# A nanobody against ribosomal protein uL14

A phenylalanine set in a lysine-rich loop marks this site on the target, large ribosomal subunit protein uL14. The site also takes in a surface of β-strands and the end of a helix. All structures and outcomes here are predictions, and none has been measured in an experiment.

Target sequence: MIQRGTYLNVTDNSGAKKVQCIGIPKKANFGAQKDVATVGDVITVTVKSALPQGTAKKGKVYWAVVVRTKKEVPRPDGSYVKADDNAVVLINKNFEPIGTRILGPVAREIRAKGFNRIVSLAPEVI

Starting nanobody: EVQLVESGGGLVQPGGSLRLSCAASGFTGGLYYMSWVRQAPGKGLEWIGRIWFTGYRDYNPSLKSLVTISRDNSKNTLYLQMNSLRAEDTATYYCARDELGLFGSKEIWGQGTTVTVSS

A model of the two together, with the target as the first chain:
């Protein structure tokens, strides 16, 4: 479950390695459900560790797309898929990846949500 | 000035259809999440659905079979098609620039357009 305070891996070559979620999009649900993020959601993160010469800098805030989750994601055939980690790709204000490569698999659900650039840069779609 | 202006509301008979429009000015609507929301008299707000900057659409599950959101980027206009209307669909319908709560974002609402479903 991804919520405010969750740590996530960065699975791109932006230089960021670990981030912490500090903001999740509010959902206009009329109920008591907590805001949580899943694959394909855009979240606000702060960089907790990064390589010194990377584009993304430690302590800075970025937008990010969730591309893998440990929480099960239901599929139309009644099955569930989950990853071994929670991972994001950092994006800019134009919703484009900050890095040039994706270093691990991405959930297929992000293609349906229109993140075609990220899917095209990923080595594998799960 | 950033504005959203809804139109197309009016009186419609049960079982009828209606298409609402939302004209955006002062910003490019296709670069944002855009939502339709309604409020029946004496009731709270009910979220209808959203179109993403990517073109992806998500809907309130209870309304999904009755509504379709579309967009014409050349006219900077968002649409809500409603079918099989019932008296319970009587409401003021709003469009909104649906901000993600990300820093620097601001939610913008239109004035609303009233739909009355009555015999």
């Amino acid at each position: 479950m991804i919520q405010r305070g969750t740590y996530l891996n960065v699975t791109d070559n932006s230089g960021a390695k670990k981030v912490q979620c500090i903001g999740i999009p509010k959902k206009a649900n009329f109920g008591a459900q907590k805001d949580v993020a899943t694959v394909g959601d855009v979240i606000t993160v702060t960089v907790k560790s990064a390589l010194p010469q990377g584009t993304a800098k430690k302590g800075k805030v970025y937008w990010a797309v969730v591309v893998r989750t440990k929480k099960e994601v239901p599929r139309p055939d009644g099955s569930y898929v989950k990853a071994d980690d929670n991972a994001v790709v950092l994006i800019n204000k134009n919703f484009e990846p900050i890095g040039t490569r994706i270093l691990g698999p991405v959930a297929r659900e992000i293609r349906a949500k229109g993140f075609n650039r990220i899917v095209s840069l990923a080595p594998e779609v799960i | 000035e950033v504005q959203l202006v809804e139109s197309g509301g009016g009186l419609v008979q049960p079982g009828g259809s209606l298409r609402l429009s939302c004209a955006a000015s002062g910003f490019t609507g296709g670069l944002y999440y855009m939502s339709w929301v309604r409020q029946a008299p004496g009731k709270g707000l009910e979220w209808i659905g959203r179109i993403w900057f990517t073109g992806y659409r998500d809907y309130n599950p209870s309304l999904k079979s009755l509504v379709t959101i579309s967009r014409d980027n050349s006219k900077n206009t968002l649409y809500l098609q409603m079918n099989s209307l019932r008296a319970e669909d009587t409401a003021t319908y709003y469009c909104a620039r649906d901000e993600l709560g990300l820093f620097g974002s601001k939610e913008i609402w239109g004035q609303g357009t009233t739909v009355t479903v009555s015999s």

Residues are numbered sequentially along each chain, without an antibody numbering scheme. Every mutation is in the binder and is made on the parent, the best design so far.

## The helix end and the strand surface

The first trial is Tyr56Gln in CDR2, where the tyrosine rests against target Ala112 and Lys113 at the helix end. Taken alone, this variant is predicted to bind less tightly than the parent and is dropped. It yields no reliable binding pose. Glutamine may be a poor substitute for the broad side chain that covered these residues.

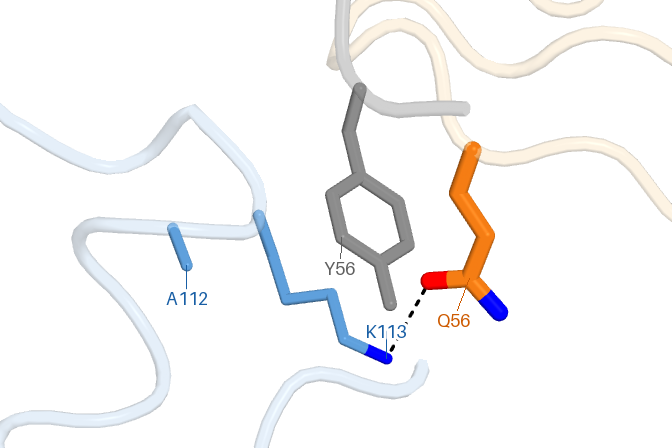
Tyr56Gln beside target Ala112 and Lys113, with the old side chain in gray, the new one in orange and target residues in blue. Each close-up shows one of several predicted models, with close polar atoms joined by dashes; the discussion ignores those that don't recur across predictions.

Leu102Asp replaces a CDR3 leucine lying against target Thr44 and Trp63 on the strands. In the prediction, it renders the binder neither clearly more nor less potent at binding, so leucine stays. The aspartate only grazes target Ile22 and Thr44, and binder Tyr56 loses contact with target Ala112. In this pose, the leucine's hydrophobic contact seems to add little.

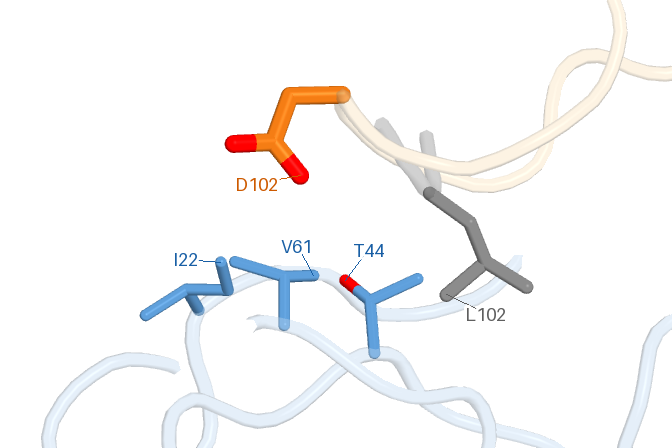
Leu102Asp near target Ile22, Thr44 and Val61, with the old binder laid onto the new pose.

## The lysine loop and neighboring strands

Arg50Tyr changes a CDR2 arginine that just brushes target Lys26. The mutation improves predicted binding and is carried forward. The tyrosine itself scarcely reaches target Lys27, but the pose shifts. Binder Leu31 now meets target Trp63 and Phe95, and binder Tyr33 hydrogen-bonds to the backbone of target Lys27, while binder Trp52 and Tyr56 lose target Phe115 and Ala112, respectively. The benefit probably comes from this reseating.

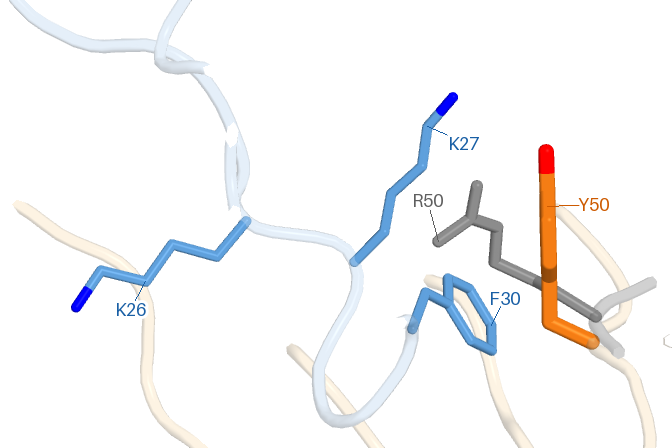
Arg50Tyr with target Lys26, Lys27 and Phe30.

The binder is next altered by Leu102Pro, at a leucine that now lies across target Val61, Tyr62 and Trp63. Its predicted grip is greatly loosened, and the parent stands. No dependable pose emerges. Proline restricts the backbone and removes an amide hydrogen, which may distort CDR3.

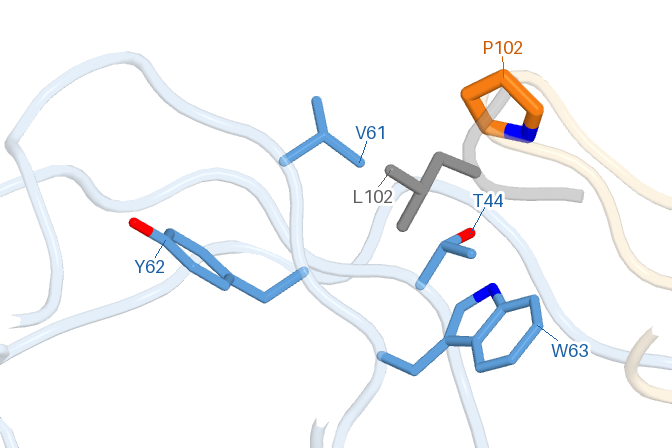
Leu102Pro with target Thr44, Val61, Tyr62 and Trp63.

Leu102Ile puts an isomer in place of the same leucine on target Val61, Tyr62 and Trp63. Relative to the parent, it weakens the computed association and is discarded. Again the pose is uncertain. Isoleucine branches right beside the backbone, whereas leucine and aspartate do not, so loop shape may matter more here than hydrophobicity. Aspartate, however, was tried before the pose shifted.

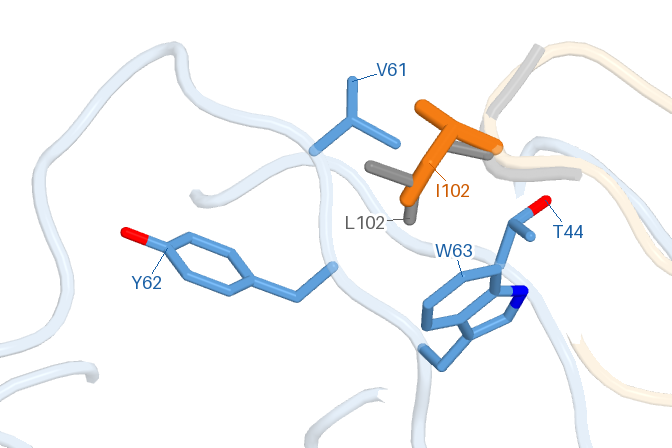
Leu102Ile with target Thr44, Val61, Tyr62 and Trp63.

Asp98Glu lengthens a CDR3 acid that makes only glancing contact with target Ala28. On its own, the variant is expected to bind more tightly than the parent, and it takes over that role. Glutamate lies against target Pro25 and Lys26 and hydrogen-bonds to the backbone of Lys26 and Lys27. Binder Tyr33 gains contact with target Pro25 but gives up its bonds to the backbone of target Lys27 and Ala28. The extra methylene probably brings the carboxylate within reach of the loop's amide groups.

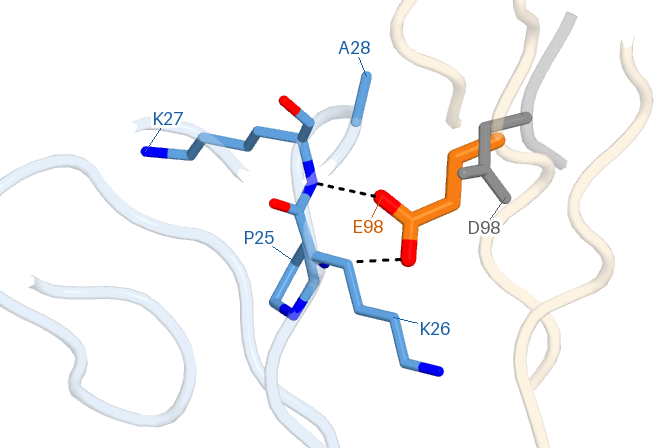
Asp98Glu with target Pro25, Lys26, Lys27 and Ala28.

## The CDR3 flank, the helix end and the aromatic patch

Lys106Arg exchanges basic residues at a CDR3 position with no lasting target contact. It renders the binder more potent in predicted binding and is kept. Arginine makes no steady contact either, so the contacts do not explain the gain.

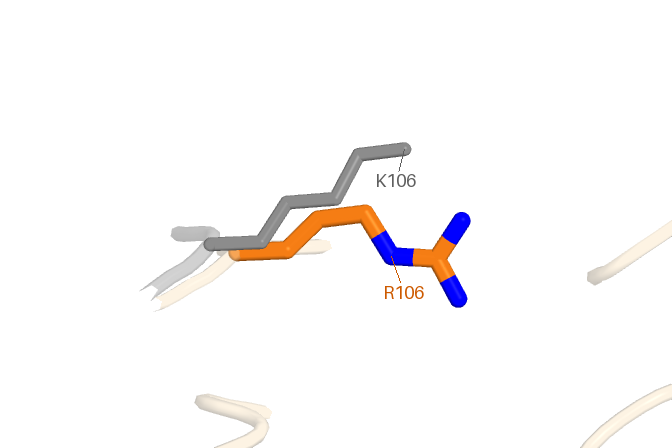
Lys106Arg, with no target residue close enough to be drawn.

Tyr56Gly removes the side chain that covers target Ala112 and Lys113. The mutation weakens modelled binding and is not kept. Glycine hardly reaches either residue. The lost packing is the likely cost, perhaps along with a more flexible CDR2.

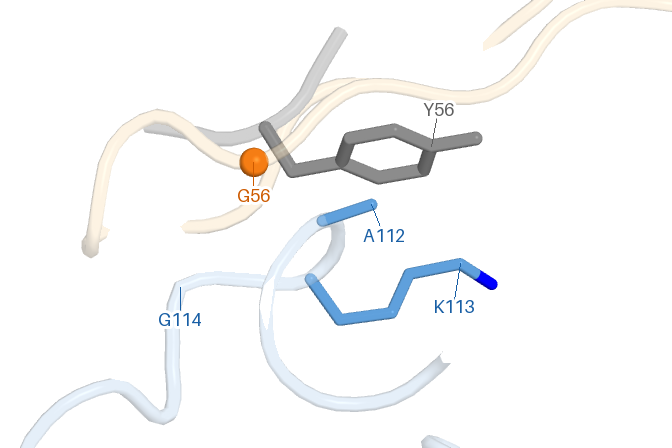
Tyr56Gly with target Ala112, Lys113 and Gly114.

In CDR1, the binder is altered by Leu31Pro, where leucine touches target Lys93 and the aromatic pair Trp63 and Phe95. Its computed grip is loosened, so leucine remains. Proline keeps both aromatic contacts and trades target Lys93 for Val42. That trade or the stiffer backbone may be unfavorable in this parent.

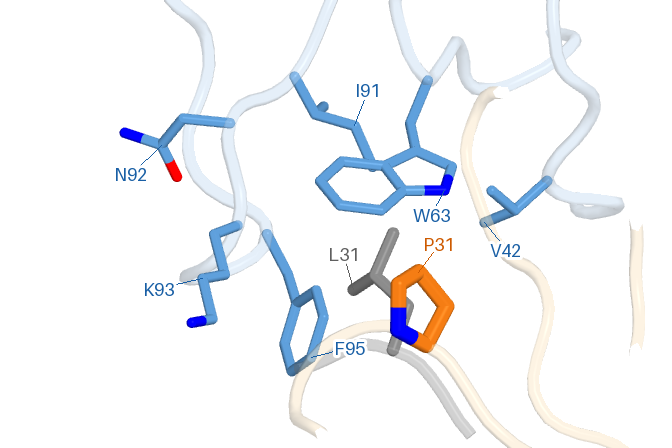
Leu31Pro with target Val42, Trp63, Lys93 and Phe95.

Gly104Ser adds a small side chain to a CDR3 residue with no persistent target contact. Compared with the parent, it weakens the predicted association and is set aside. Serine finds no steady partner on the target either. Contacts give no explanation, though the loop may need a backbone conformation that glycine adopts more easily.

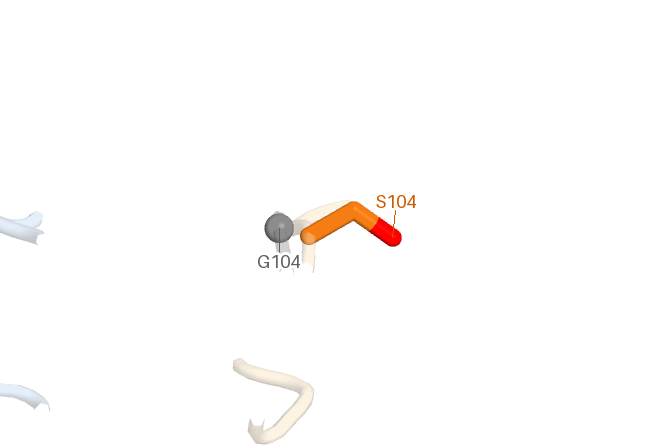
Gly104Ser, with no target residue close enough to be drawn.

Tyr56Phe takes the hydroxyl off the ring resting on target Ala112 and Lys113. Taken alone, the variant is predicted to bind less tightly than the parent, and tyrosine stays. Phenylalanine keeps both contacts. Elsewhere, binder Glu107 gains target Phe30 and binder Tyr50 loses target Lys27. A ring alone appears insufficient, although the contacts show no specific role for the hydroxyl.

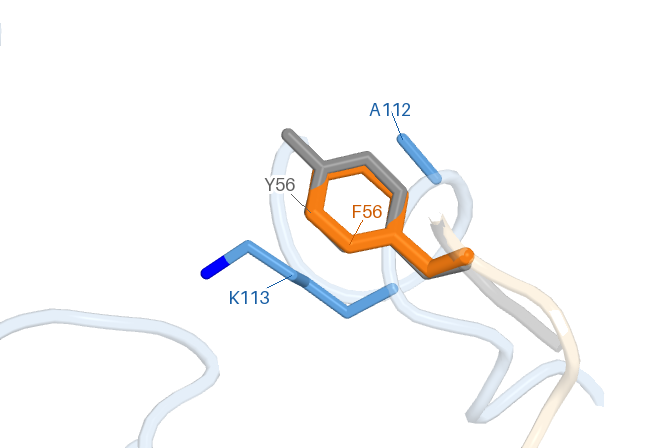
Tyr56Phe with target Ala112 and Lys113.

## The backbone of the lysine loop

Glu98Asp shortens the acid that lies on target Pro25 and Lys26 and bonds to the backbone of Lys26 and Lys27. This reversal renders the binder far less potent in computed binding, so glutamate is retained. Of those contacts, aspartate keeps only the packing and hydrogen bond with target Lys26, while binder Leu100 picks up target Thr44. Both acids carry the same charge, which points to reach as the deciding property.

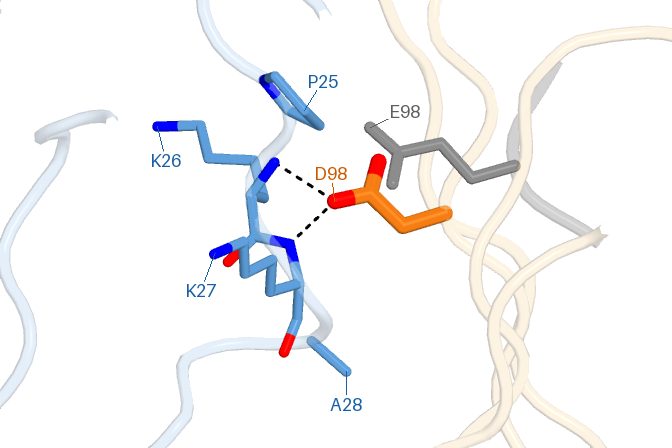
Glu98Asp with target Pro25, Lys26, Lys27 and Ala28.

Tyr50Arg returns the starting residue to a position where tyrosine now leans on target Lys27. The mutation improves predicted binding and enters the parent. Arginine lies along target Lys27 and hydrogen-bonds to its backbone, despite bringing two positive charges close together. Binder Ser35 and Glu98 both gain bonds to the backbone of target Ala28, while binder Leu100 loses a backbone bond to target Trp63.

The preference at position 50 has therefore flipped. Since the earlier trial, the pose has shifted and the binder has acquired Glu98 and Arg106. Plausibly, Glu98 holds the target loop where arginine can reach it and offsets some of the positive charge.

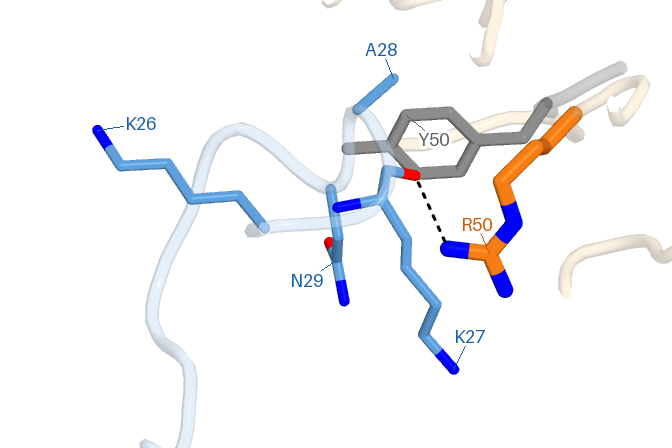
Tyr50Arg with target Lys26, Lys27, Ala28 and Asn29.

## Hydrophobic contacts from loop to helix

The binder is altered by Leu100Met, at a CDR3 leucine seated on target Pro25 and Val42. Its modelled grip is loosened, and the parent is unchanged. Methionine keeps both partners, adds target Ile24 and Ile43, and bonds through its backbone to target Trp63. Binder Leu31 loses target Lys93, and the charge of binder Arg50 no longer sits close to target Lys27. The wider contact does not pay, possibly because a flexible methionine costs more to hold in place.

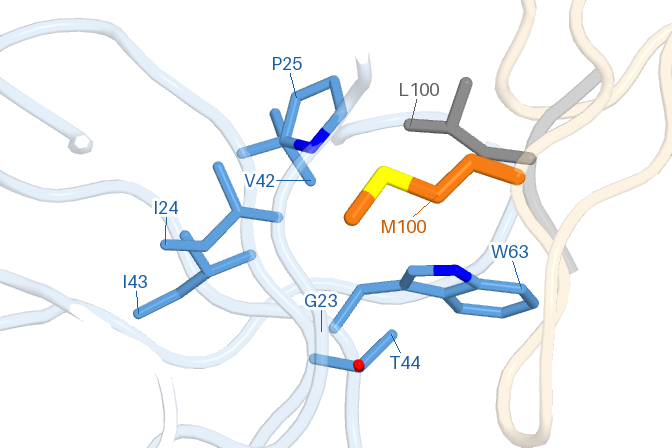
Leu100Met with target Ile24, Pro25, Val42, Ile43 and Trp63.

Leu31Pro is tried again, now alongside binder Arg50, with the leucine still touching target Trp63, Lys93 and Phe95. Relative to this parent, it leaves the predicted association about the same and is not adopted. Proline again contacts target Val42, Trp63 and Phe95. Binder Trp52, Glu98 and Leu100 gain target Lys27, Phe30 and Thr44, respectively, while binder Thr54 loses target Phe95. The like charges of binder Arg50 and target Lys27 also separate. Together these adjustments may offset the cost seen earlier.

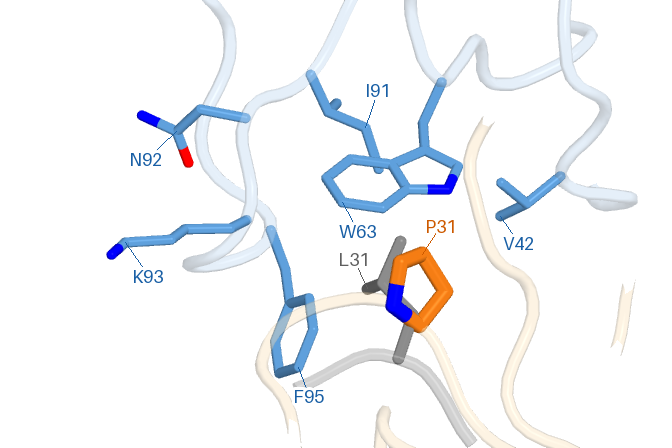
Leu31Pro with target Val42, Trp63, Lys93 and Phe95.

Tyr33Ile replaces a CDR1 ring that lies against target Pro25 and Lys27. By itself, the variant is expected to bind far less tightly than the parent and is dropped. Isoleucine only skims those residues, and binder Ser35 loses its packing and hydrogen bond with target Ala28. New contacts from binder Trp47, Trp52 and Leu100 to target Phe30, Asp41 and Trp63 do not compensate, nor does parting the charges of binder Arg50 and target Lys27. Aromatic rings pack well against proline and the carbon chain of lysine, and a short, branched side chain probably cannot span both.

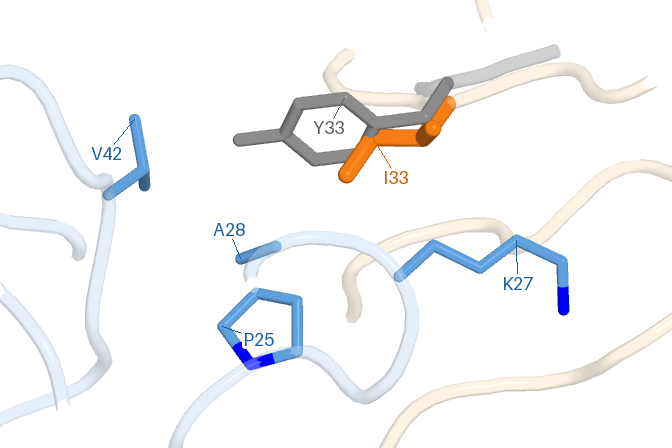
Tyr33Ile with target Pro25, Lys27, Ala28 and Val42.

Phe53Tyr adds a hydroxyl to a CDR2 ring nestled among target Val42, Phe95 and Phe115. The mutation weakens computed binding, so phenylalanine stays. Tyrosine retains only target Phe95. Its polar tip likely fits poorly in this hydrophobic cluster and displaces the ring.

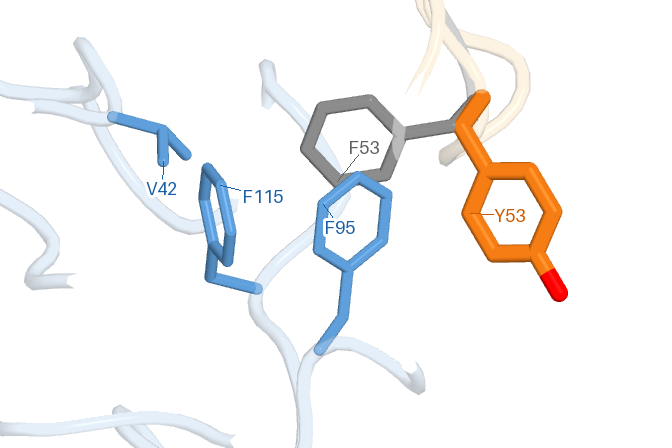
Phe53Tyr with target Val42, Phe95 and Phe115.

Tyr56Arg puts a long, basic side chain in place of the ring on target Ala112 and Lys113. The binder's predicted grip is greatly loosened, and the parent is kept. There is no trustworthy pose to inspect. Repulsion from target Lys113 may add to the cost of losing tyrosine, which would explain why arginine fares worse than the neutral replacements.

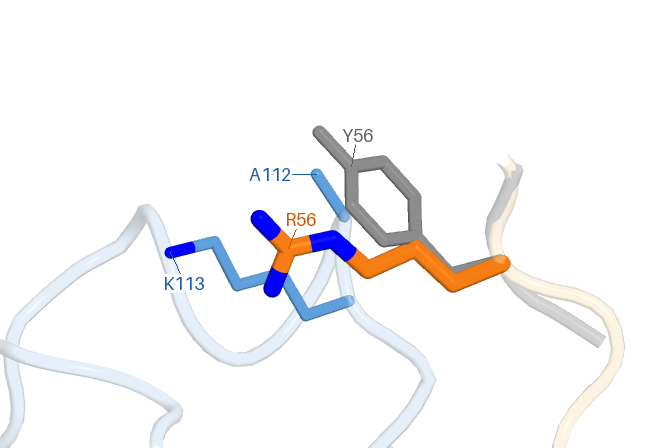
Tyr56Arg near target Ala112 and Lys113, with the variant laid onto the earlier design's pose.

## The whole interface

The best design carries Asp98Glu and Lys106Arg, with position 50 back at its original arginine. It is predicted to bind far better than the starting nanobody, and its interface is modelled with confidence.

Final nanobody: EVQLVESGGGLVQPGGSLRLSCAASGFTGGLYYMSWVRQAPGKGLEWIGRIWFTGYRDYNPSLKSLVTISRDNSKNTLYLQMNSLRAEDTATYYCAREELGLFGSREIWGQGTTVTVSS

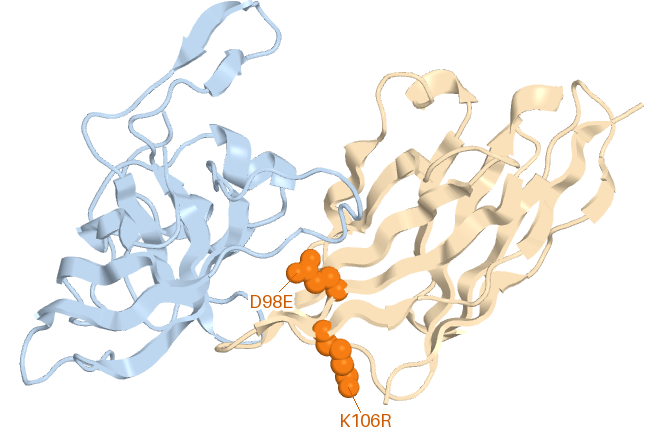
The final complex, with the target in pale blue, the binder in pale orange and the side chains changed by Asp98Glu and Lys106Arg as orange spheres.

The predictions favor a binder that hydrogen-bonds to the target backbone from Lys26 to Ala28. That calls for the reach of glutamate at binder position 98, supported by Ser35, the ring of Tyr33 and, in this setting, Arg50. Nearby, binder Ala96, Glu107 and Trp109 gather around target Phe30, and Glu107 forms a salt bridge with target Lys26, though no trial varies these three.

Across the strands and aromatic patch, the predictions favor leucine at binder positions 31, 100 and 102 and phenylalanine at 53. At the helix end they prefer binder Tyr56 to every replacement tried, alongside the untested contacts of Trp52 and Thr54. Away from direct contact, they favor binder Gly104 and Arg106 for reasons that remain unclear.

The changes most to avoid in the binder are a shorter acid at 98, isoleucine at 33, proline at 102 and arginine at 56. Even conservative swaps such as Leu102Ile, Leu100Met, Phe53Tyr and Tyr56Phe reduce predicted binding, so this target appears to want particular side-chain shapes as well as the matching chemistry.